Side-chain changes in a minibinder against a bacterial GCN5 N-acetyltransferase

The target was a bacterial GCN5 N-acetyltransferase, from a family of enzymes that transfer acetyl groups from acetyl-CoA.

Target sequence, possibly one domain of the protein: MYSIEIKAITEIDQQQIDEIMALSAQIPEFDSGYQKQEFERRLTGNACLLLLAFVEGELAGFKLGYALDEQCFYSWLGGVLPDYRSLGLARSMLEAQERWATQAGYKQIQVKTRNQFRSMLNMLISHQYQVVDFRAEPGHIADNRLYLEKSMY

Starting binder sequence: SKNLTPEERQRNVDTLFRRMEDAFEKHARTIARLKKEGDTEAEYQEAIADTLAELIQIVNDYLEAQ

The site spanned a target helix bearing Arg118, Leu121, Asn122 and Ile125, a strand running from Gln130 to Arg135, and nearby residues including Asn115, Ile141, Asn144 and Leu146. The 66-residue binder faced it with two helices. Below, residues numbered up to 66 are the binder's, and those above 100 are the target's.

Structures and outcomes alike were computed, with nothing measured in a lab. Each variant was made from the best design so far and compared with it.

1. M20G/A28T/I48E/L52F altered both helices. Met20 had touched the target's Leu121, Ile48 its Phe134, and Leu52 the stretch from Val131 to Phe134, while Ala28 had no regular partner. Computed binding fell sharply, and the starting design was kept. The variant could not be placed reliably, so contacts did not reveal which change mattered.

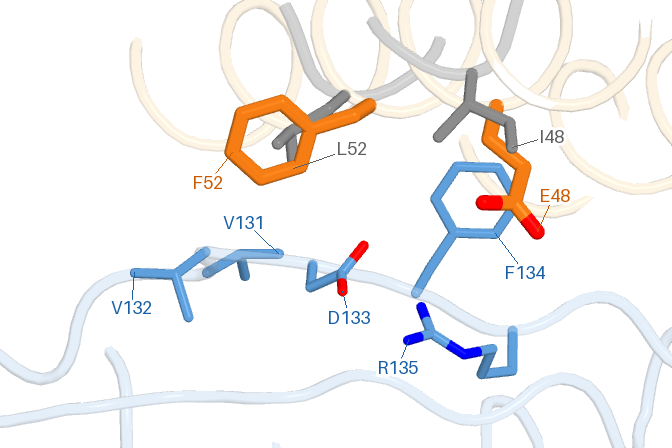
L52F and I48E beside target Val131 to Arg135, with old side chains gray, new ones orange and target residues blue. Only one of the repeated predictions is pictured each time, with dashes for its possible hydrogen bonds; the text follows the consensus of the predictions, so the two can differ.

2. D14M replaced a first-helix aspartate that formed a salt bridge with the target's Arg118. The variant ranked far worse. No dependable binding arrangement emerged, but methionine is uncharged, so the starting design may have relied on that charge pair.

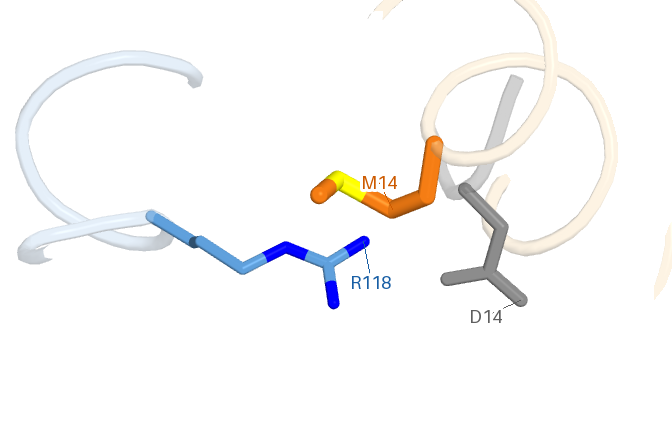
D14M near target Arg118, with the variant overlaid on the earlier design's pose.

3. In F17Q/E21A/F24Q/I48F, Phe17 had rested on Arg118 and Leu121, Glu21 had grazed Asn115 and Ile141, and Ile48 had met Phe134. Phe24 had nestled among Asn115, Phe134, Ile141, Asn144 and Leu146. This was expected to be a much weaker binder. Its placement was uncertain, though trading two aromatic rings for polar amides plausibly cost hydrophobic packing.

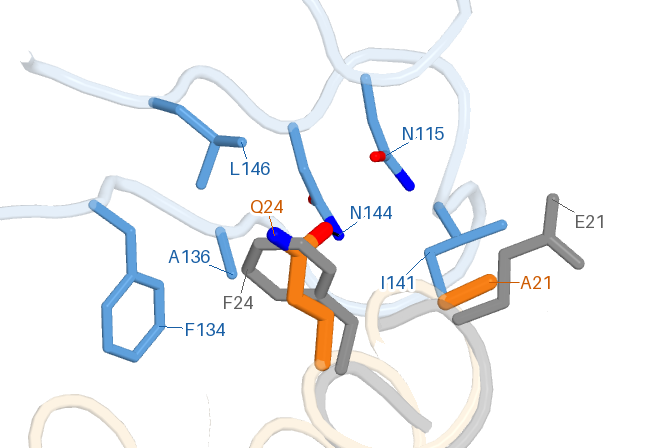
F24Q and E21A with target residues including Asn115, Phe134 and Ile141.

4. E25L/I48H changed Glu25, which lay against Ile141, and the second helix's Ile48, which lay against Phe134. Computed binding rose greatly, and both changes were carried forward. Leu25 offered Ile141 a nonpolar partner, while His48 kept the Phe134 contact and added a hydrogen bond to Asp133. Either could explain the gain, which came despite the loss of Asp14's salt bridge.

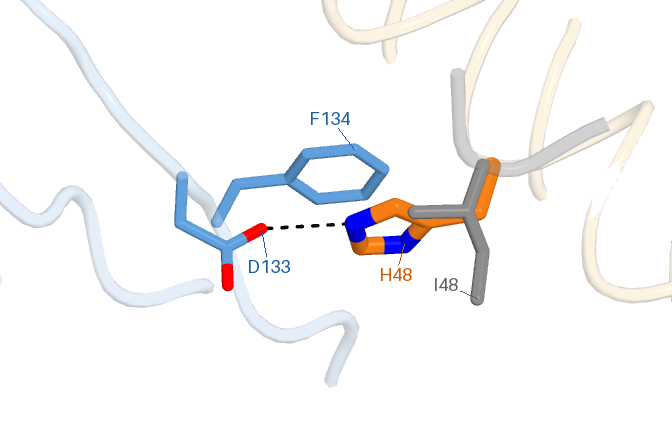
I48H beside target Asp133 and Phe134.

5. E21D shortened a first-helix acid, by then resting on Ile141, by one carbon. The variant ranked better and became the best design so far. Asp21 still touched Ile141 and gained a hydrogen bond to Asn115 and a salt bridge with Arg118, although Met20 left Leu121. The shorter side chain probably held its carboxylate in a better position for those polar partners.

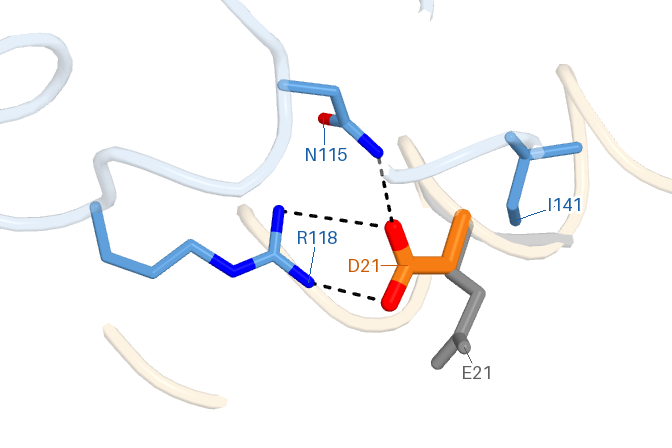
E21D among target Asn115, Arg118 and Ile141.

6. L16M/F17W changed two residues facing the target helix, Leu16 at Ile125 and Phe17 at Arg118, Leu121 and Asn122. Computed binding was about the same, and neither was kept. Met16 still reached Ile125, whereas Trp17 touched only Arg118, so the larger ring apparently found no extra surface to use.

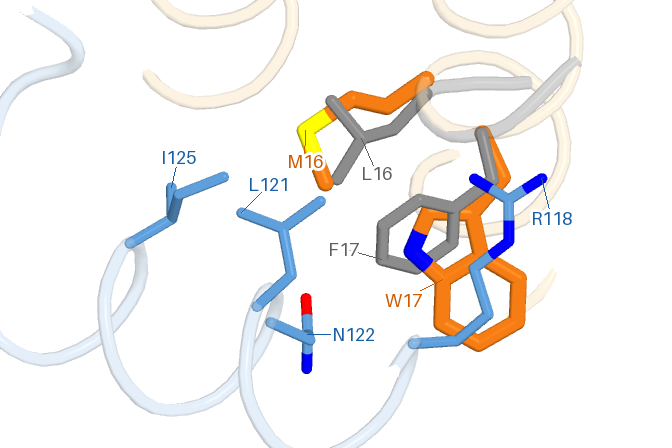
F17W and L16M along target Arg118, Leu121, Asn122 and Ile125.

7. F24Y/H27L added a hydroxyl to the ring lodged among Phe134, Ile141 and their neighbors, and replaced His27, which touched Phe134. The ranking hardly moved, and the pair was set aside. Tyr24 kept the old contacts except Leu146, and Leu27 stayed on Phe134. Elsewhere, Ile31 reached Pro138 and His48 hydrogen-bonded to the Phe134 backbone. Largely preserved packing may explain the tie.

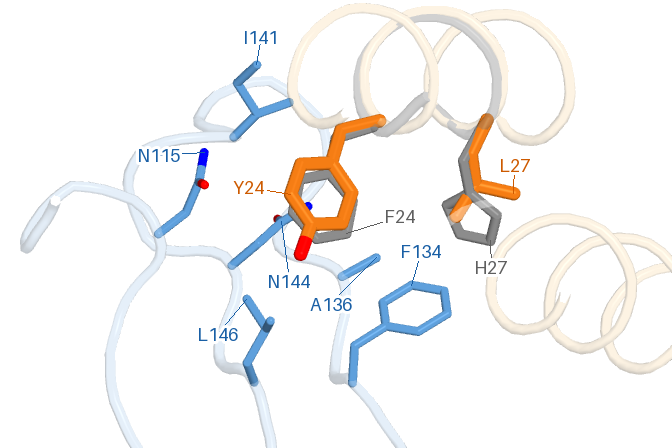
F24Y and H27L with target residues including Phe134, Ile141 and Leu146.

8. M20I put a branched side chain in place of Met20, which now touched Leu146. The variant ranked about level, so methionine stayed. Ile20 only brushed Asn115 and Leu121, suggesting that close packing from this position contributed little.

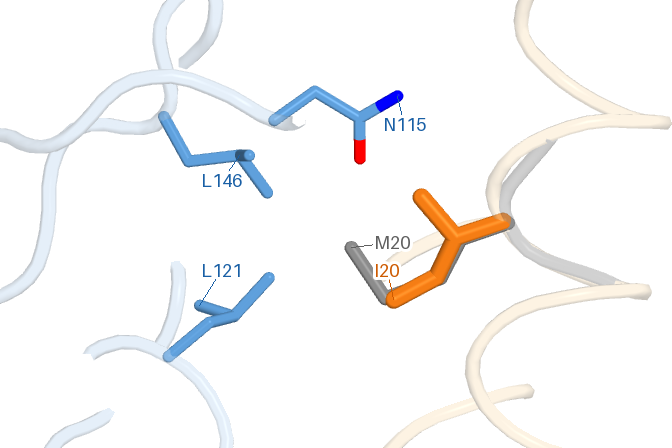
M20I near target Asn115, Leu121 and Leu146.

9. F17Y/D21E/L52W/L55Y enlarged Phe17 on the target helix, Asp21 at Asn115 and Arg118, Leu52 along Val132 to Phe134, and Leu55 on Phe134. Computed binding dropped steeply. No trustworthy complex was predicted. Bulky rings may have crowded the strand, and the variant also undid the favorable E21D change.

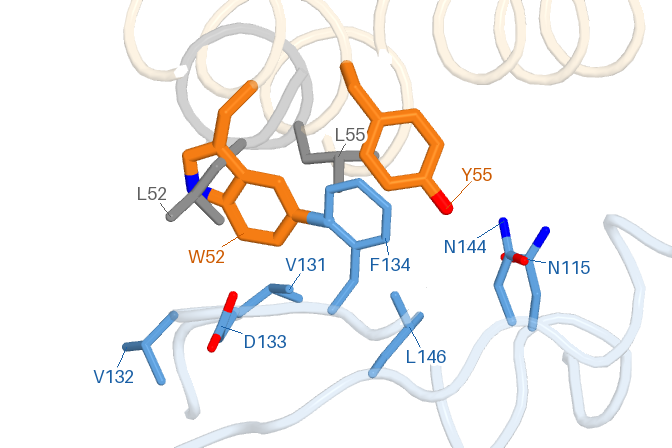
L52W and L55Y with target residues including Val131 to Phe134.

10. M20A/D21N/F24A/H48N trimmed Met20, on Leu146, and the extensively packed Phe24. It also put asparagines in place of Asp21 and His48, the partners of Arg118 and Asp133 respectively. The variant ranked far worse and had no reliable placement. Losing the ring and the negative charge were plausible causes, but could not be separated from the other changes.

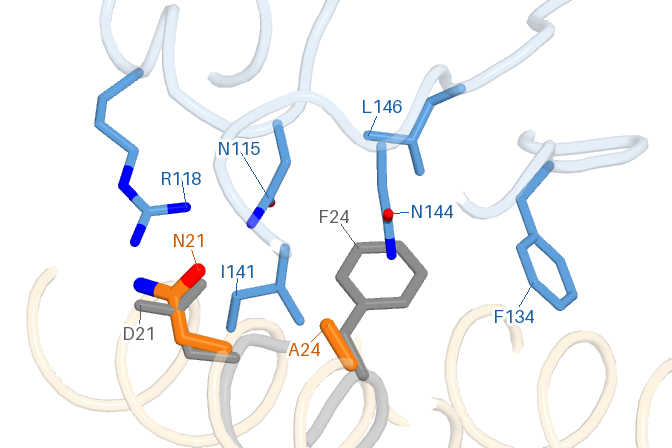
F24A and D21N, overlaid on the earlier design's pose, near target residues including Asn115, Arg118 and Phe134.

11. H48R exchanged the histidine that hydrogen-bonded to Asp133 and leaned on Phe134. The result was expected to be a far weaker binder, and its position on the target was unresolved. Although arginine can pair with aspartate, its long, flexible side chain probably fitted this spot less well than a compact ring.

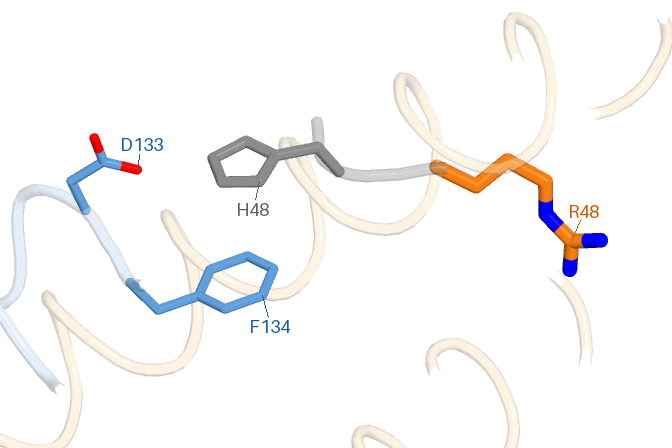
H48R by target Asp133 and Phe134, superimposed on the earlier design's pose.

12. F24Y/L52I altered two neighbors of the target's Phe134: Phe24, which also reached toward Ile141 and Leu146, and Leu52, which also covered Val132 and Asp133. Computed binding went down heavily, leaving no credible structure to inspect. Since Tyr24 had been tolerated in variant 7, suspicion fell on isoleucine's branching close to the backbone, though L52I was never tested alone.

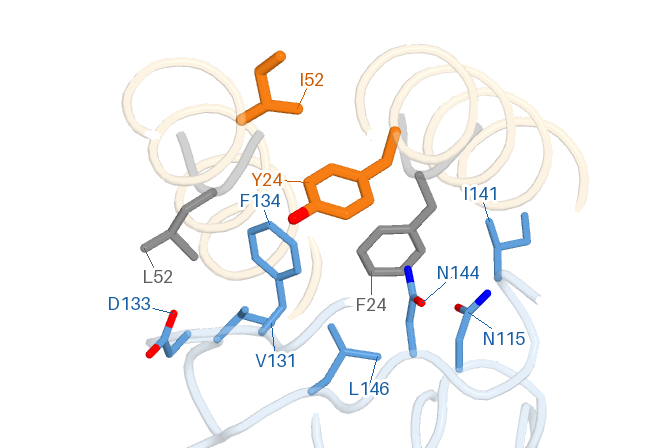
F24Y and L52I, laid onto the earlier design's pose, with target residues including Val131, Asp133 and Phe134.

13. In V13I/D21Y/F24V/V59I, Val13 had skimmed Asn122, Val59 had touched Ile125, and Asp21 and Phe24 had both engaged the region around Asn115 and Ile141. The variant ranked much worse. Tyr21 retained only Ile141, and Val24 only Asn144. Ile13 remained marginal, Ile59 added Val131 and Met20 regained Leu121, which apparently could not offset the lost polar bonds and ring packing.

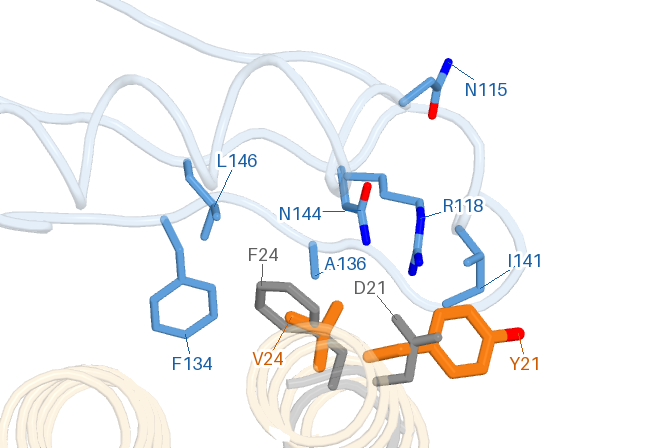
F24V and D21Y with target residues including Asn115, Arg118, Ile141 and Asn144.

14. F17D/H48I replaced the ring spanning Arg118, Leu121 and Asn122, along with the histidine at Asp133 and Phe134. A much weaker binder was predicted. Asp17 made a salt bridge and a backbone hydrogen bond with Arg118 but left Leu121 and Asn122. Ile48 touched only Phe134, and Tyr62 lost its hydrogen bond to Asn122. The new charge pair seemingly did not repay these losses.

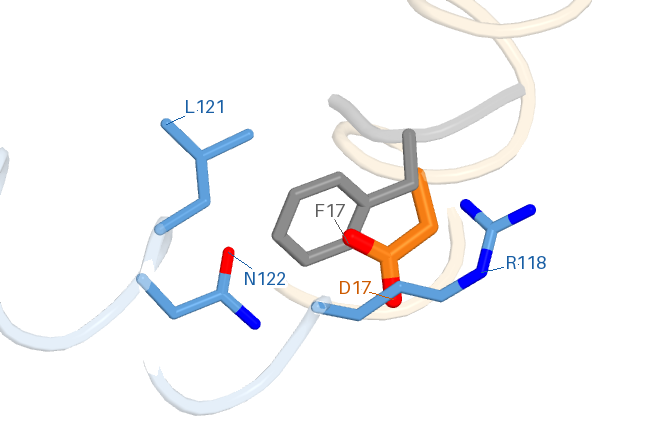
F17D beside target Arg118, Leu121 and Asn122.

15. F17E/D21Q/H27Y/H48Y changed Arg118's partners Phe17 and Asp21, and both histidines on Phe134. Computed binding fell a long way. Glu17 paired with Arg118 but gave up Leu121 and Asn122, and Gln21 merely grazed Asn115. Tyr27 covered Phe134 and Ala136, and Tyr48 preserved the bond to Asp133. The damage may therefore have arisen at positions 17 and 21, although other contacts also shifted, with Phe24 leaving Ile141.

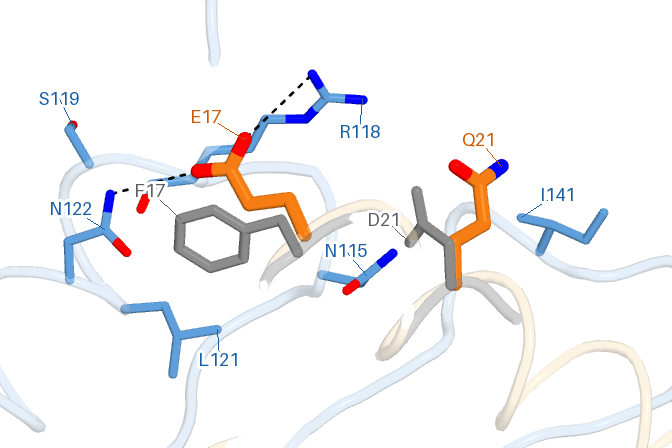
F17E and D21Q with target residues including Asn115, Arg118 and Leu121.

16. M20T/T51V changed Met20, on Leu146, and the second helix's Thr51, on Phe134. Computed binding was essentially unchanged, and neither change was adopted. Thr20 made only glancing contact with Asn115, again suggesting a tolerant position. Val51, similar in shape to threonine, still met Phe134, so the hydroxyl seemed dispensable.

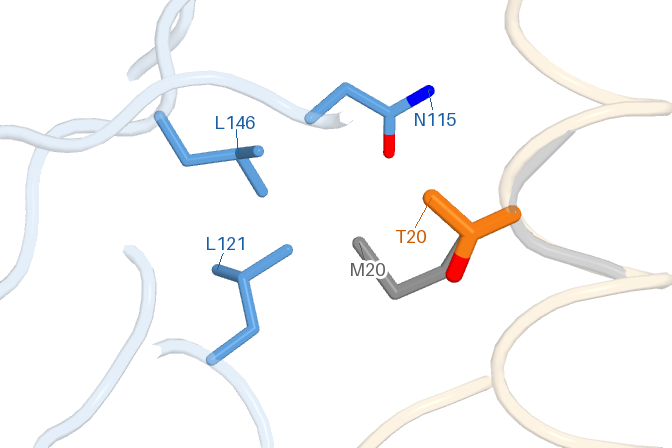
M20T near target Asn115, Leu121 and Leu146.

17. F17M/D21T/H48F/L63Q replaced Phe17 on the target helix, Asp21 at Asn115 and Arg118, His48 at Asp133, and Leu63 on Ile125. It ranked far worse. Met17 kept the old partners, Thr21 hydrogen-bonded to Arg118, and Gln63 bonded to Gln130 and the backbones of Ile125 and Tyr129. The missing salt bridge and bonds to Asn115 and Asp133 probably outweighed these additions.

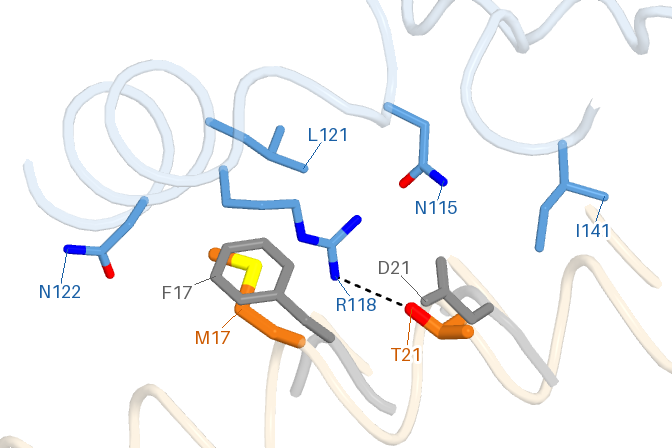
F17M and D21T with target Asn115, Arg118, Leu121, Asn122 and Ile141.

18. H27Y/R33K/D39G/L63W changed His27 on Phe134 and Leu63 on Ile125, plus Arg33 and the loop residue Asp39, neither in lasting contact with the target. The variant was expected to be a stronger binder, and all four changes were kept. Tyr27 covered Phe134 and Ala136. Trp63 spread over Ile125, Gln128, Tyr129 and Gln130 and hydrogen-bonded to the Ile125 backbone, while Lys33 and Gly39 found no steady partners. Elsewhere, His48 gained a bond to the Phe134 backbone and Tyr62 lost its bond to Asn122. Broader aromatic coverage was the likely benefit, though no change was isolated.

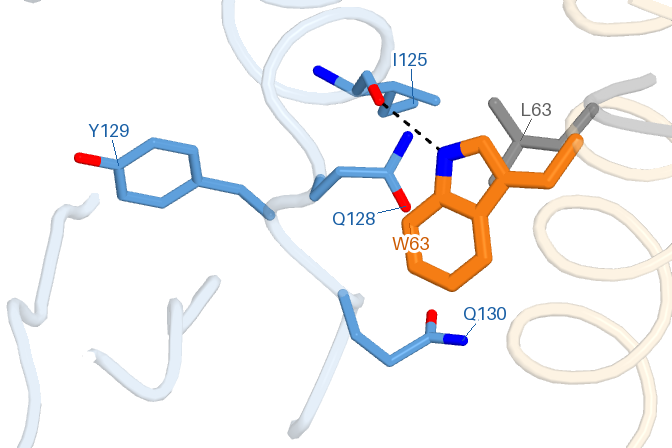
L63W against target Ile125, Gln128, Tyr129 and Gln130.

The best design overall was variant 18, which carried E21D/E25L/H27Y/R33K/D39G/I48H/L63W. It ranked far better than the start and had a confidently predicted interface.

Final sequence: SKNLTPEERQRNVDTLFRRMDDAFLKYARTIAKLKKEGGTEAEYQEAHADTLAELIQIVNDYWEAQ

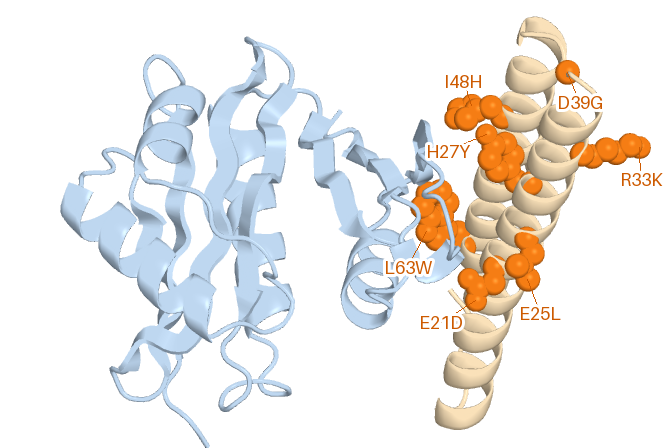
The whole final complex, with the target pale blue, the binder pale orange and side chains that differ from the start as orange spheres.

Against this target, the predictions favored broad hydrophobic packing combined with closely fitted polar side chains. On the binder's first helix, the clearest preference was aspartate at 21, facing the target's Asn115 and Arg118. Aromatic rings at 17 and 24 were present in every design that ranked well, with Trp17 and Tyr24 tolerated in place of phenylalanine. Leu25 against Ile141 and Tyr27 across Phe134 and Ala136 each belonged to a favored combination, while position 20 accepted methionine, isoleucine or threonine.

On the second helix, the predictions favored histidine at 48, able both to bond to Asp133 and to lie against Phe134. The best design also had leucines at 52 and 55 along the target strand and tryptophan at 63 over Ile125 to Gln130. The clearest thing to avoid was arginine at 48, along with removing Asp14 when it was Arg118's only salt-bridge partner. With less certainty, because the changes came in groups, the predictions also disfavored acids or amides at 17, nonaromatic residues at 24, and bulkier or differently branched replacements for the leucines facing the strand.